# Mutating a nanobody against a Panacea domain-containing protein

The target was a Panacea domain-containing protein from Actinomycetaceae, and the binder was a 112-residue nanobody.

Target sequence: MKLQKLAFYSQAQHLAQYGSSLFPEDFEAWRGGPVAPELYVLHRGMFLIRPGELPSGDSSTLTDAERYLIDSVCSALGGMTGAELSERTHLESPWLDAREGLAPSDPSNTVITQEAMHSYYLEHPVVA

Starting nanobody: EVQLVESGGGLVQAGGSLRLSCVASGITISNLFLAWYRQPPGNERDWVATIYKDLTNYADSVKGRFTVSRDNAKNTLYLQMNSLEPEDTATYYCWDEPREIWGQGTLVTVSS

Co-folded model of the target and the binder:
């Protein structure tokens, strides 16, 4: 699940920095933090292959700018565990607001909108 | 209360087929992130297959032989297992990933 959090924060930084999405897939507010289920399905058998590449995603299609942004996010957050990243997402409004009215332990698959991510991370950038 | 109940396991000859079912209660399985795992005797649980919407993925050891599907009208997840081998002998579990809920398991024994 650490990969999913890094993907989420990469998407968040891209929205904040460029106003457009890095990934076309939606992120959902799962109990353990944001997850892009369509990406997660593709990497299920390869979730241990996160250093530098997504085998099914074909990293050769990334622009230099996208690659630099992802590397910056991974450098900034790579020292944190998946649990630490999950706790961080639980304190931020995109995840919290998508789960409004739910207990912390309640399951949910509500979409975290790109607008919610853009608004919050514009004011609280992942990478300063 | 959310429950997952597996069925359809049994004894089958190598080369045979079985279809496992996982019936959900207390929740509708459409658009859920669901998986099959298996635990061979004396071993850890191994991932077998995952389904989300129309997307599926499989462990290499079962690709081409196993198919995961769901029937939303019956609130049931299926695992069609073809070309079974003795190495497929295990207790099979369905798993709701976001809720971290396991079923009770159904035993499949493949004899040579």
């Amino acid at each position: 699940m650490k990969l999913q959090k890094l993907a989420f924060y990469s998407q968040a930084q891209h929205l904040a920095q460029y106003g457009s999405s890095l990934f076309p897939e939606d992120f959902e507010a799962w109990r353990g933090g944001p997850v892009a289920p369509e990406l997660y399905v593709l990497h299920r058998g390869m979730f241990l292959i996160r250093p530098g590449e997504l085998p099914s995603g074909d990293s050769s299609t990334l622009t230099d700018a996208e690659r630099y942004l992802i590397d910056s996010v991974c450098s900034a957050l790579g020292g944190m565990t998946g649990a630490e990243l999950s706790e961080r997402t639980h304190l931020e409004s995109p995840w919290l607001d998508a789960r409004e009215g739910l207990a912390p332990s309640d399951p949910s698959n509500t979409v975290i909108t790109q607008e919610a991510m853009h608004s919050y991370y514009l004011e609280h950038p992942v990478v300063a | 209360e959310v429950q997952l109940v597996e069925s359809g396991g049994g004894l089958v000859q190598a080369g045979g087929s079985l279809r496992l079912s996982c019936v959900a209660s207390g929740i509708t399985i459409s658009n859920l992130f669901l998986a099959w795992y298996r635990q061979p005797p004396g071993n850890e649980r191994d991932w077998v297959a995952t389904i989300y919407k129309d997307l599926t993925n499989y462990a290499d050891s079962v690709k081409g032989r196993f198919t995961v599907s769901r029937d939303n009208a019956k609130n049931t997840l299926y695992l069609q297992m073809n070309s079974l081998e003795p190495e497929d002998t295990a207790t099979y579990y369905c798993w709701d990933e976001p809720r971290e809920i396991w079923g009770q398991g159904t035993l499949v024994t493949v004899s040579s």

The target's site combined helical residues (Pro37, Glu38, Tyr40, Val41, Leu42) with loop residues (Glu28, Trp30, Arg31, Arg44, Pro107, Ser108, Asn109). All structures and binding effects here were computed, so they are presumably reasonable estimates, but none was measured.

Numbering runs sequentially along each chain. Every mutation was in the nanobody, and each variant was compared with its parent, the best design up to that point.

## Tyr52Ile

The Tyr52Ile variant's predicted grip was far looser than the parent's. Tyr52, in CDR2, had hydrogen-bonded to target Glu28 and rested against Pro37, Glu38 and Val41. Isoleucine offered neither ring nor hydroxyl, and no reliable pose emerged.

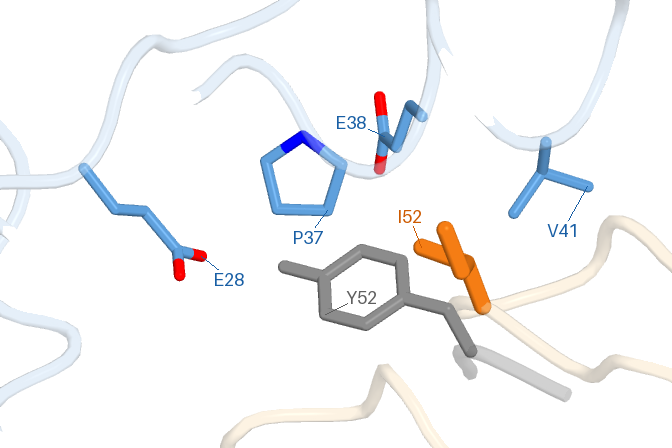
Tyr52Ile beside target Glu28, Pro37, Glu38 and Val41, with the old side chain gray, the new one orange and target residues blue. Only one of the repeated predictions is pictured each time, with dashes for its possible hydrogen bonds; the text follows the consensus of the predictions, so the two can differ.

## Pro98Gly

Predicted binding under Pro98Gly was roughly preserved. The CDR3 proline had lain against target Trp30, whereas glycine only grazed Arg31 and Pro107. The proline ring seemed dispensable, but the parent was kept.

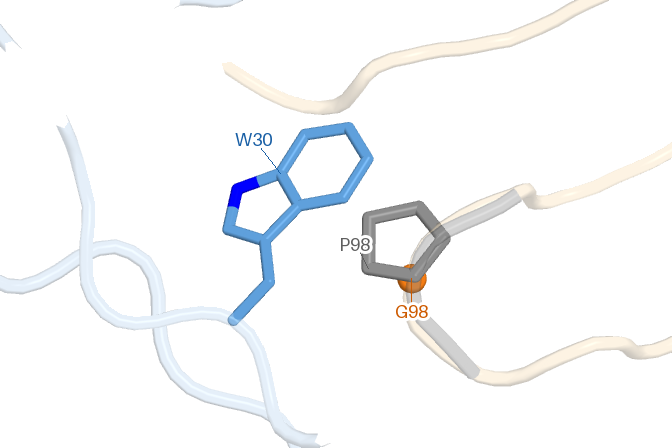
Pro98Gly near target Trp30.

## Phe33Trp + Glu100Pro

With Phe33Trp + Glu100Pro, modelled binding worsened greatly. Phe33, in CDR1, had nestled among target Trp30, Pro37, Tyr40 and Val41, while Glu100, in CDR3, had brushed Arg31. The variant found no convincing placement. Either the bulkier indole or proline's backbone constraint could have been responsible.

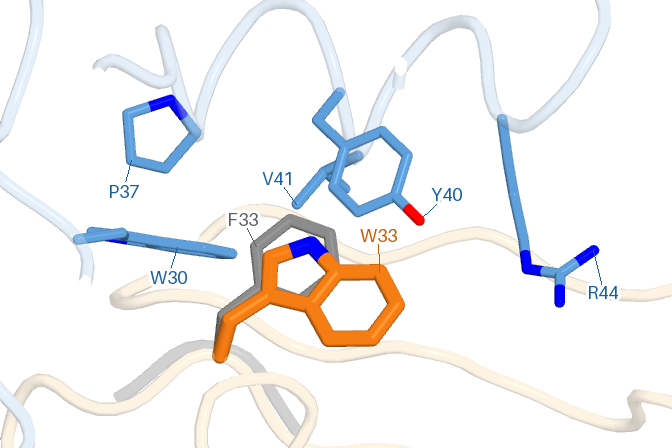
Phe33Trp among target Trp30, Pro37, Tyr40, Val41 and Arg44.

## Asn57Tyr

Carrying Asn57Tyr, the binder was predicted to interact far more weakly than the parent. Asn57, in CDR2, had leaned on target Val41 and hydrogen-bonded to the backbone of Val41 and Leu42. Tyrosine probably could not reproduce those short-reach bonds, and its pose was uncertain.

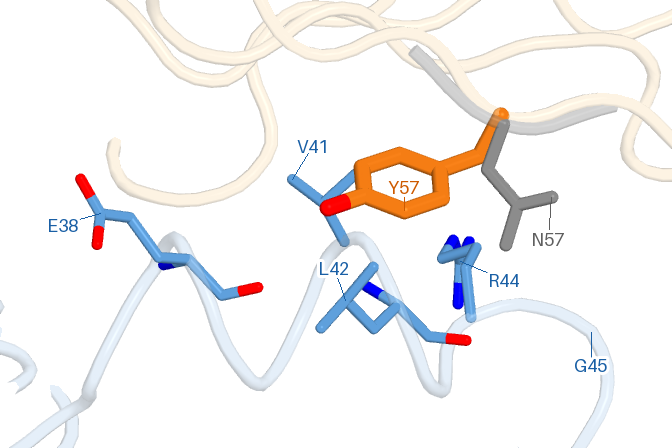
Asn57Tyr, overlaid on the earlier design's pose, with target Glu38, Val41, Leu42, Arg44 and Gly45.

## Tyr52Lys

Tyr52Lys was predicted to make a much poorer binder, without a dependable pose. Lysine could in principle pair with target Glu28 or Glu38, but its flexible chain apparently could not replace the ring's broad contact with Pro37, Glu38 and Val41.

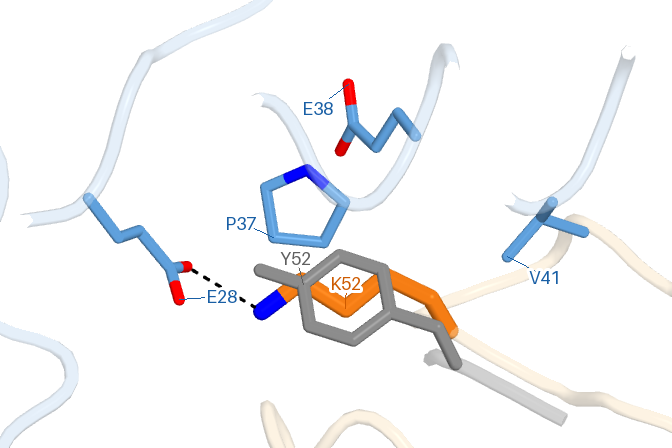
Tyr52Lys beside target Glu28, Pro37, Glu38 and Val41.

## Glu100Leu

Glu100Leu was computed to be about neutral for binding. Leucine settled against target Arg31, which glutamate had scarcely reached. The added contact brought no clear benefit and was not retained.

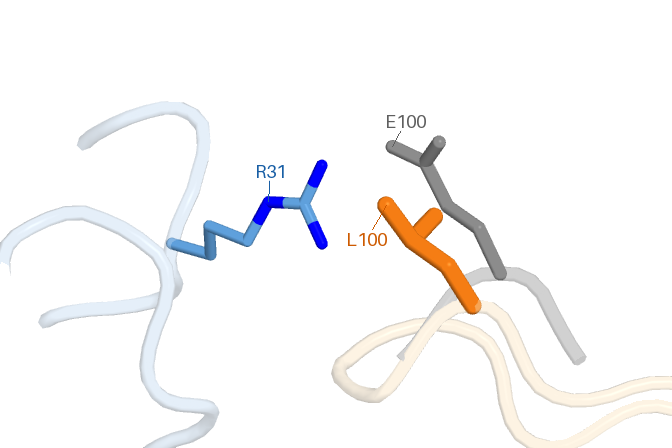
Glu100Leu near target Arg31.

## Phe33Tyr + Lys53Phe

The modelled hold of Phe33Tyr + Lys53Phe was looser than the parent's, with no trustworthy pose. One mutation added a hydroxyl to the ring lying among target Trp30, Pro37, Tyr40 and Val41. The other removed a CDR2 positive charge at the fringe of target Glu38. Their effects could not be separated.

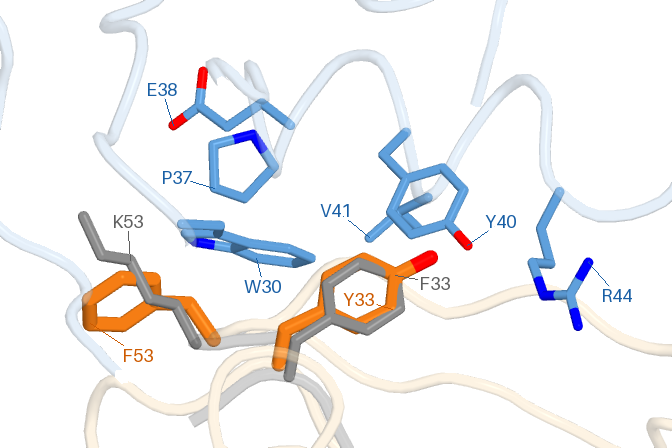
Phe33Tyr + Lys53Phe with target Trp30, Pro37, Glu38, Tyr40, Val41 and Arg44.

## Leu55Phe + Asn57Lys

Under Leu55Phe + Asn57Lys, predicted binding was severely impaired. Leu55, in CDR2, had covered target Glu38 and Val41, and Asn57 had bonded to the target backbone. Both replacements were larger and may have crowded the helix, but no settled pose was available to show this.

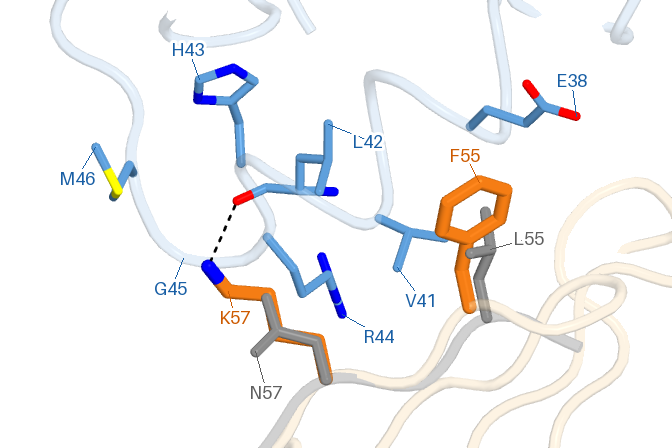
Leu55Phe + Asn57Lys with target Glu38, Val41, Leu42, Arg44 and Gly45.

## Leu32His + Pro98Ala

With Leu32His + Pro98Ala, modelled binding improved. Leu32, in CDR1, had made no stable target contact, whereas histidine hydrogen-bonded to target Asn109. Ala98 kept proline's contact with target Trp30 and also reached Asn109. Engaging this loop plausibly helped, though neither mutation could be credited alone. The variant became the parent.

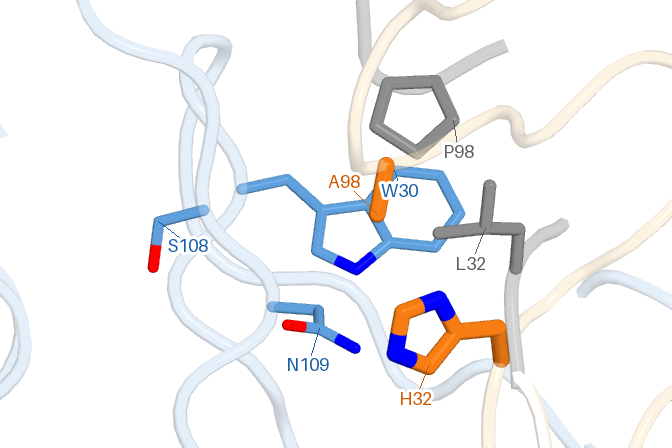
Leu32His + Pro98Ala beside target Trp30, Ser108 and Asn109.

## Glu100Met

Carrying Glu100Met, the binder formed a far weaker predicted interaction. In the new parent, Glu100 made a salt bridge with target Arg31 and lay against Pro107. Methionine merely skimmed Arg31, although binder Arg99 gained a backbone hydrogen bond to it. Leucine had been tolerated before the salt bridge existed, suggesting that the charge had since become important.

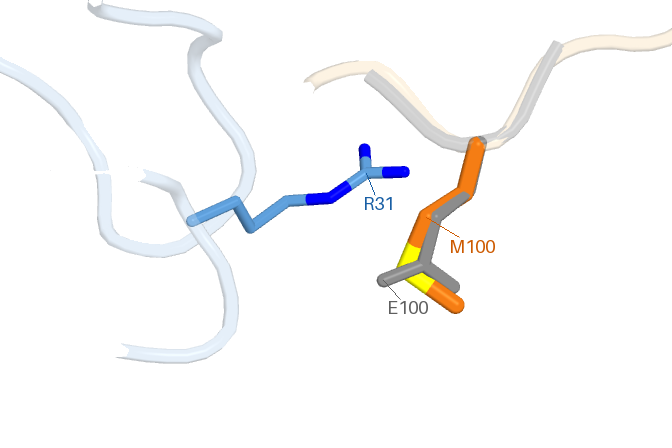
Glu100Met near target Arg31, with the old binder overlaid on the new pose.

## Arg99Leu

Arg99Leu was predicted to give a better binder. The CDR3 arginine had only brushed target Pro107, Ser108 and Asn109, whereas leucine sat firmly against Pro107 and Ser108. A compact nonpolar group probably suited the proline surface better. Although binder Tyr52 lost contact with target Val41, the mutation was carried forward.

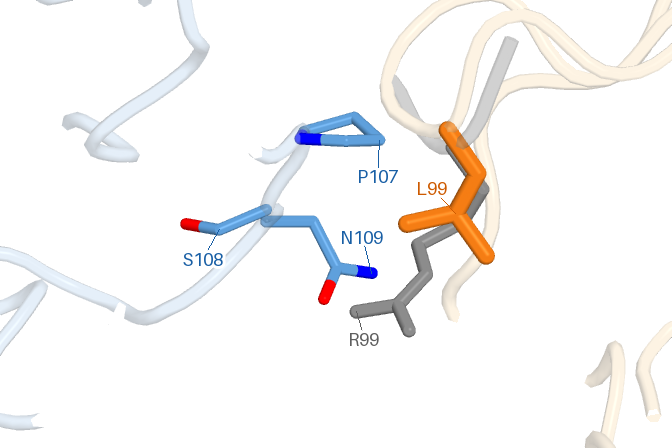
Arg99Leu beside target Pro107, Ser108 and Asn109.

## Asn57Gly

Asn57Gly was expected to be strongly detrimental to binding. In this parent, Asn57 touched target Val41 and hydrogen-bonded to the backbone of Val41 and Arg44. Glycine gave no credible pose. Since both shrinking and enlarging the residue hurt, the amide itself appeared to matter.

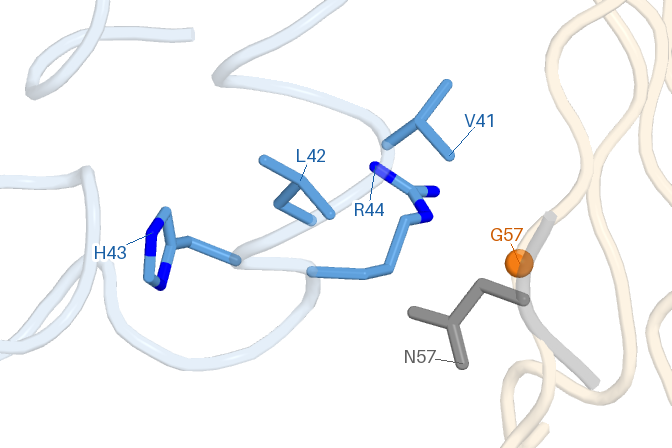
Asn57Gly with target Val41, Leu42, His43 and Arg44.

## Leu55Val

The Leu55Val variant's computed grip was looser than before. The shorter side chain kept target Val41 but exchanged Glu38 for Leu42. Binder Asn31 gained a backbone hydrogen bond to target Asn109, but binder Lys53, Ala98 and Leu99 lost, respectively, a salt bridge to target Glu38 and contacts with Asn109 and Ser108. Leucine's reach may have helped seat the whole nanobody.

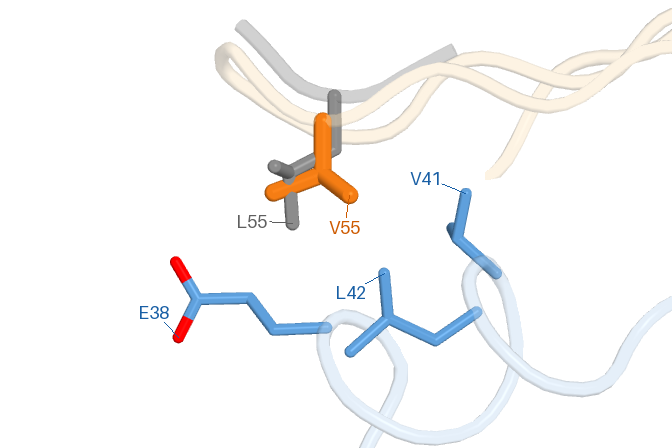
Leu55Val beside target Glu38, Val41 and Leu42.

## Phe33Val

Predicted binding under Phe33Val was improved, and this variant became the parent. Valine kept target Trp30, Pro37 and Tyr40 but gave up Val41. Also lost were binder Thr50's contact with target Val41, binder Tyr52's hydrogen bond to target Glu28 and binder Lys53's salt bridge to target Glu38. These losses did not explain the gain, though a smaller side chain may have fitted with less strain.

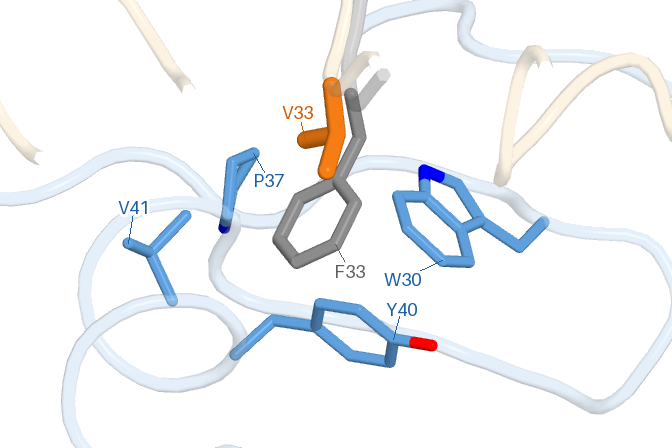
Phe33Val among target Trp30, Pro37, Tyr40 and Val41.

## Asn31Ser

With Asn31Ser, modelled binding held about level. Both small polar residues sat in CDR1 at the interface's edge, only grazing target Glu28 and Asn109. The parent remained unchanged.

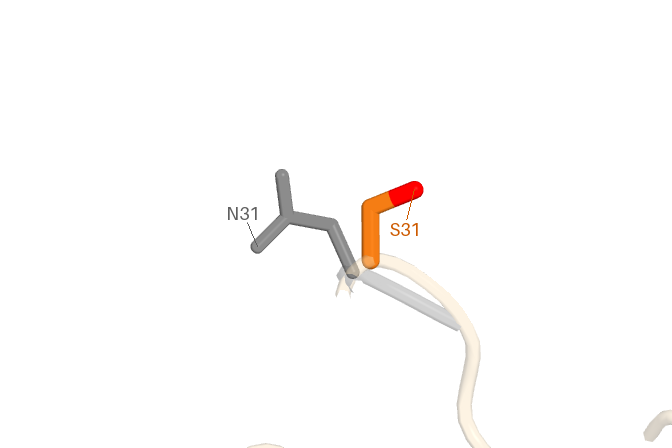
Asn31Ser, with no target residue close enough to be drawn.

## Ala98Arg

Carrying Ala98Arg, the binder had a weaker predicted interaction than the parent. Arginine touched target Trp30 and Asn109, as alanine had. Neighboring binder Leu99 gained a backbone hydrogen bond to target Arg31 but lost Ser108, so the long, charged side chain may have shifted CDR3.

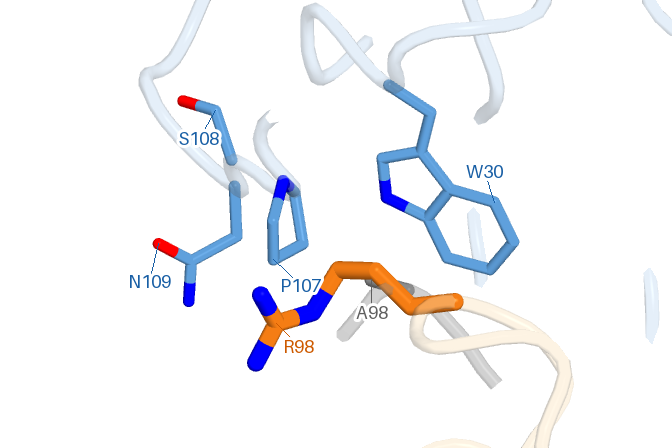
Ala98Arg beside target Trp30, Pro107, Ser108 and Asn109.

## Asn57Tyr in the Val33 parent

Here Asn57Tyr was predicted to leave a poorer binder. Tyrosine lay across target Val41, Leu42 and Gly45, and binder Val33 and Thr50 both gained contact with target Val41. The extra packing apparently did not repay the lost hydrogen bonds to the backbone of target Val41 and Arg44.

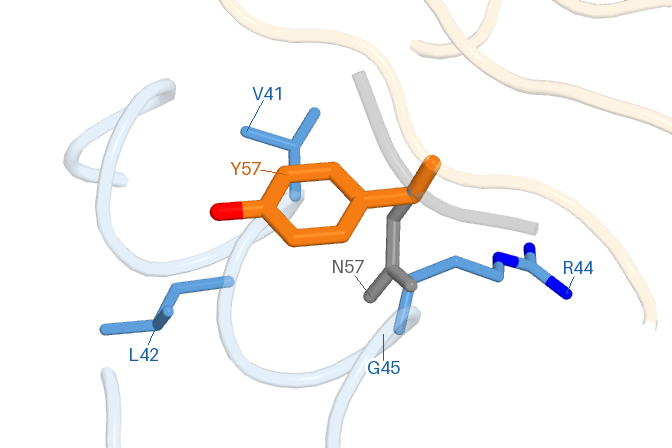
Asn57Tyr with target Val41, Leu42, Arg44 and Gly45.

## Tyr52Asn + Ala98Thr

Tyr52Asn + Ala98Thr was computed to be highly detrimental to binding, and its placement was unresolved. Asparagine removed the ring from target Pro37, Glu38 and Val41, while threonine introduced branching beside Trp30 and Asn109. Earlier results cast suspicion on position 52, but either mutation could have contributed.

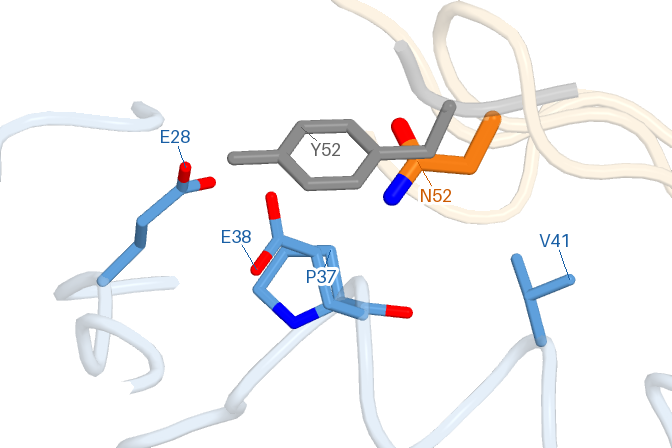
Tyr52Asn near target Glu28, Pro37, Glu38 and Val41.

## Tyr52Val

The Tyr52Val variant's predicted grip was looser than the parent's. Valine still touched target Pro37, Glu38 and Val41, and binder Glu100 gained contact with target Pro107. The parent's tyrosine no longer bonded to target Glu28, so its advantage probably lay in the ring's broader surface.

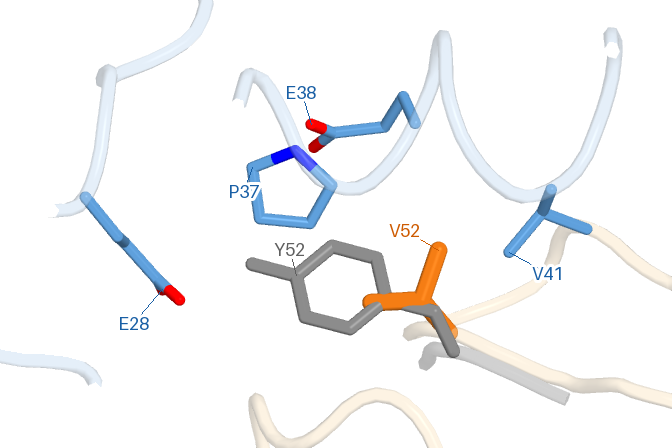
Tyr52Val near target Glu28, Pro37, Glu38 and Val41.

## What the target favored

The best design carried Leu32His + Phe33Val + Pro98Ala + Arg99Leu. It was predicted to bind far better than the starting nanobody, with moderate confidence in its interface.

Final nanobody: EVQLVESGGGLVQAGGSLRLSCVASGITISNHVLAWYRQPPGNERDWVATIYKDLTNYADSVKGRFTVSRDNAKNTLYLQMNSLEPEDTATYYCWDEALEIWGQGTLVTVSS

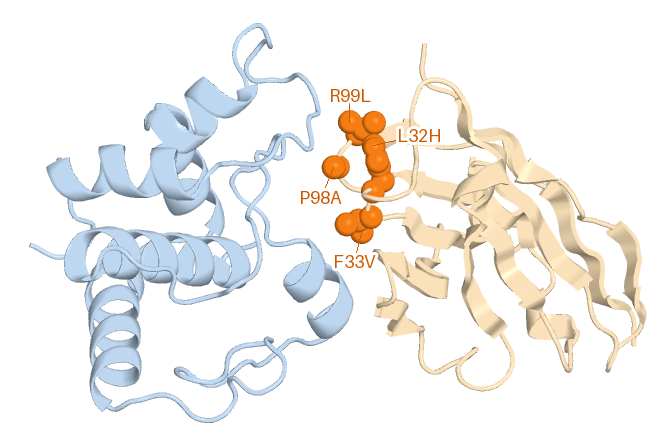
The final complex, with the target pale blue, the binder pale orange and side chains differing from the start as orange spheres.

Along the target helix, the predictions favored three CDR2 residues: aromatic Tyr52 over target Pro37, Glu38 and Val41, aliphatic Leu55 over Glu38 and Val41, and the Asn57 amide bonded to the backbone of Val41 and Arg44. At binder position 33, compact valine was preferred to phenylalanine against target Trp30, Pro37 and Tyr40.

In CDR3, they favored a small residue at 98 beside target Trp30 and Asn109, nonpolar leucine at 99 against Pro107 and Ser108, and an acid at 100 paired with Arg31. Binder His32 arrived together with Ala98, but its hydrogen bond was not among the final contacts, leaving its contribution uncertain.

Three interface residues were never varied, so their importance went untested. Binder Glu97 lay against target Trp30 and hydrogen-bonded to Tyr40. In the framework, binder Tyr37 hydrogen-bonded to target Arg44, and binder Trp47 rested against it.

The predictions argued against removing the ring at binder position 52, shortening Leu55, trading the Asn57 amide for bulk or for glycine, placing arginine at 98, or neutralizing Glu100 once its salt bridge had formed.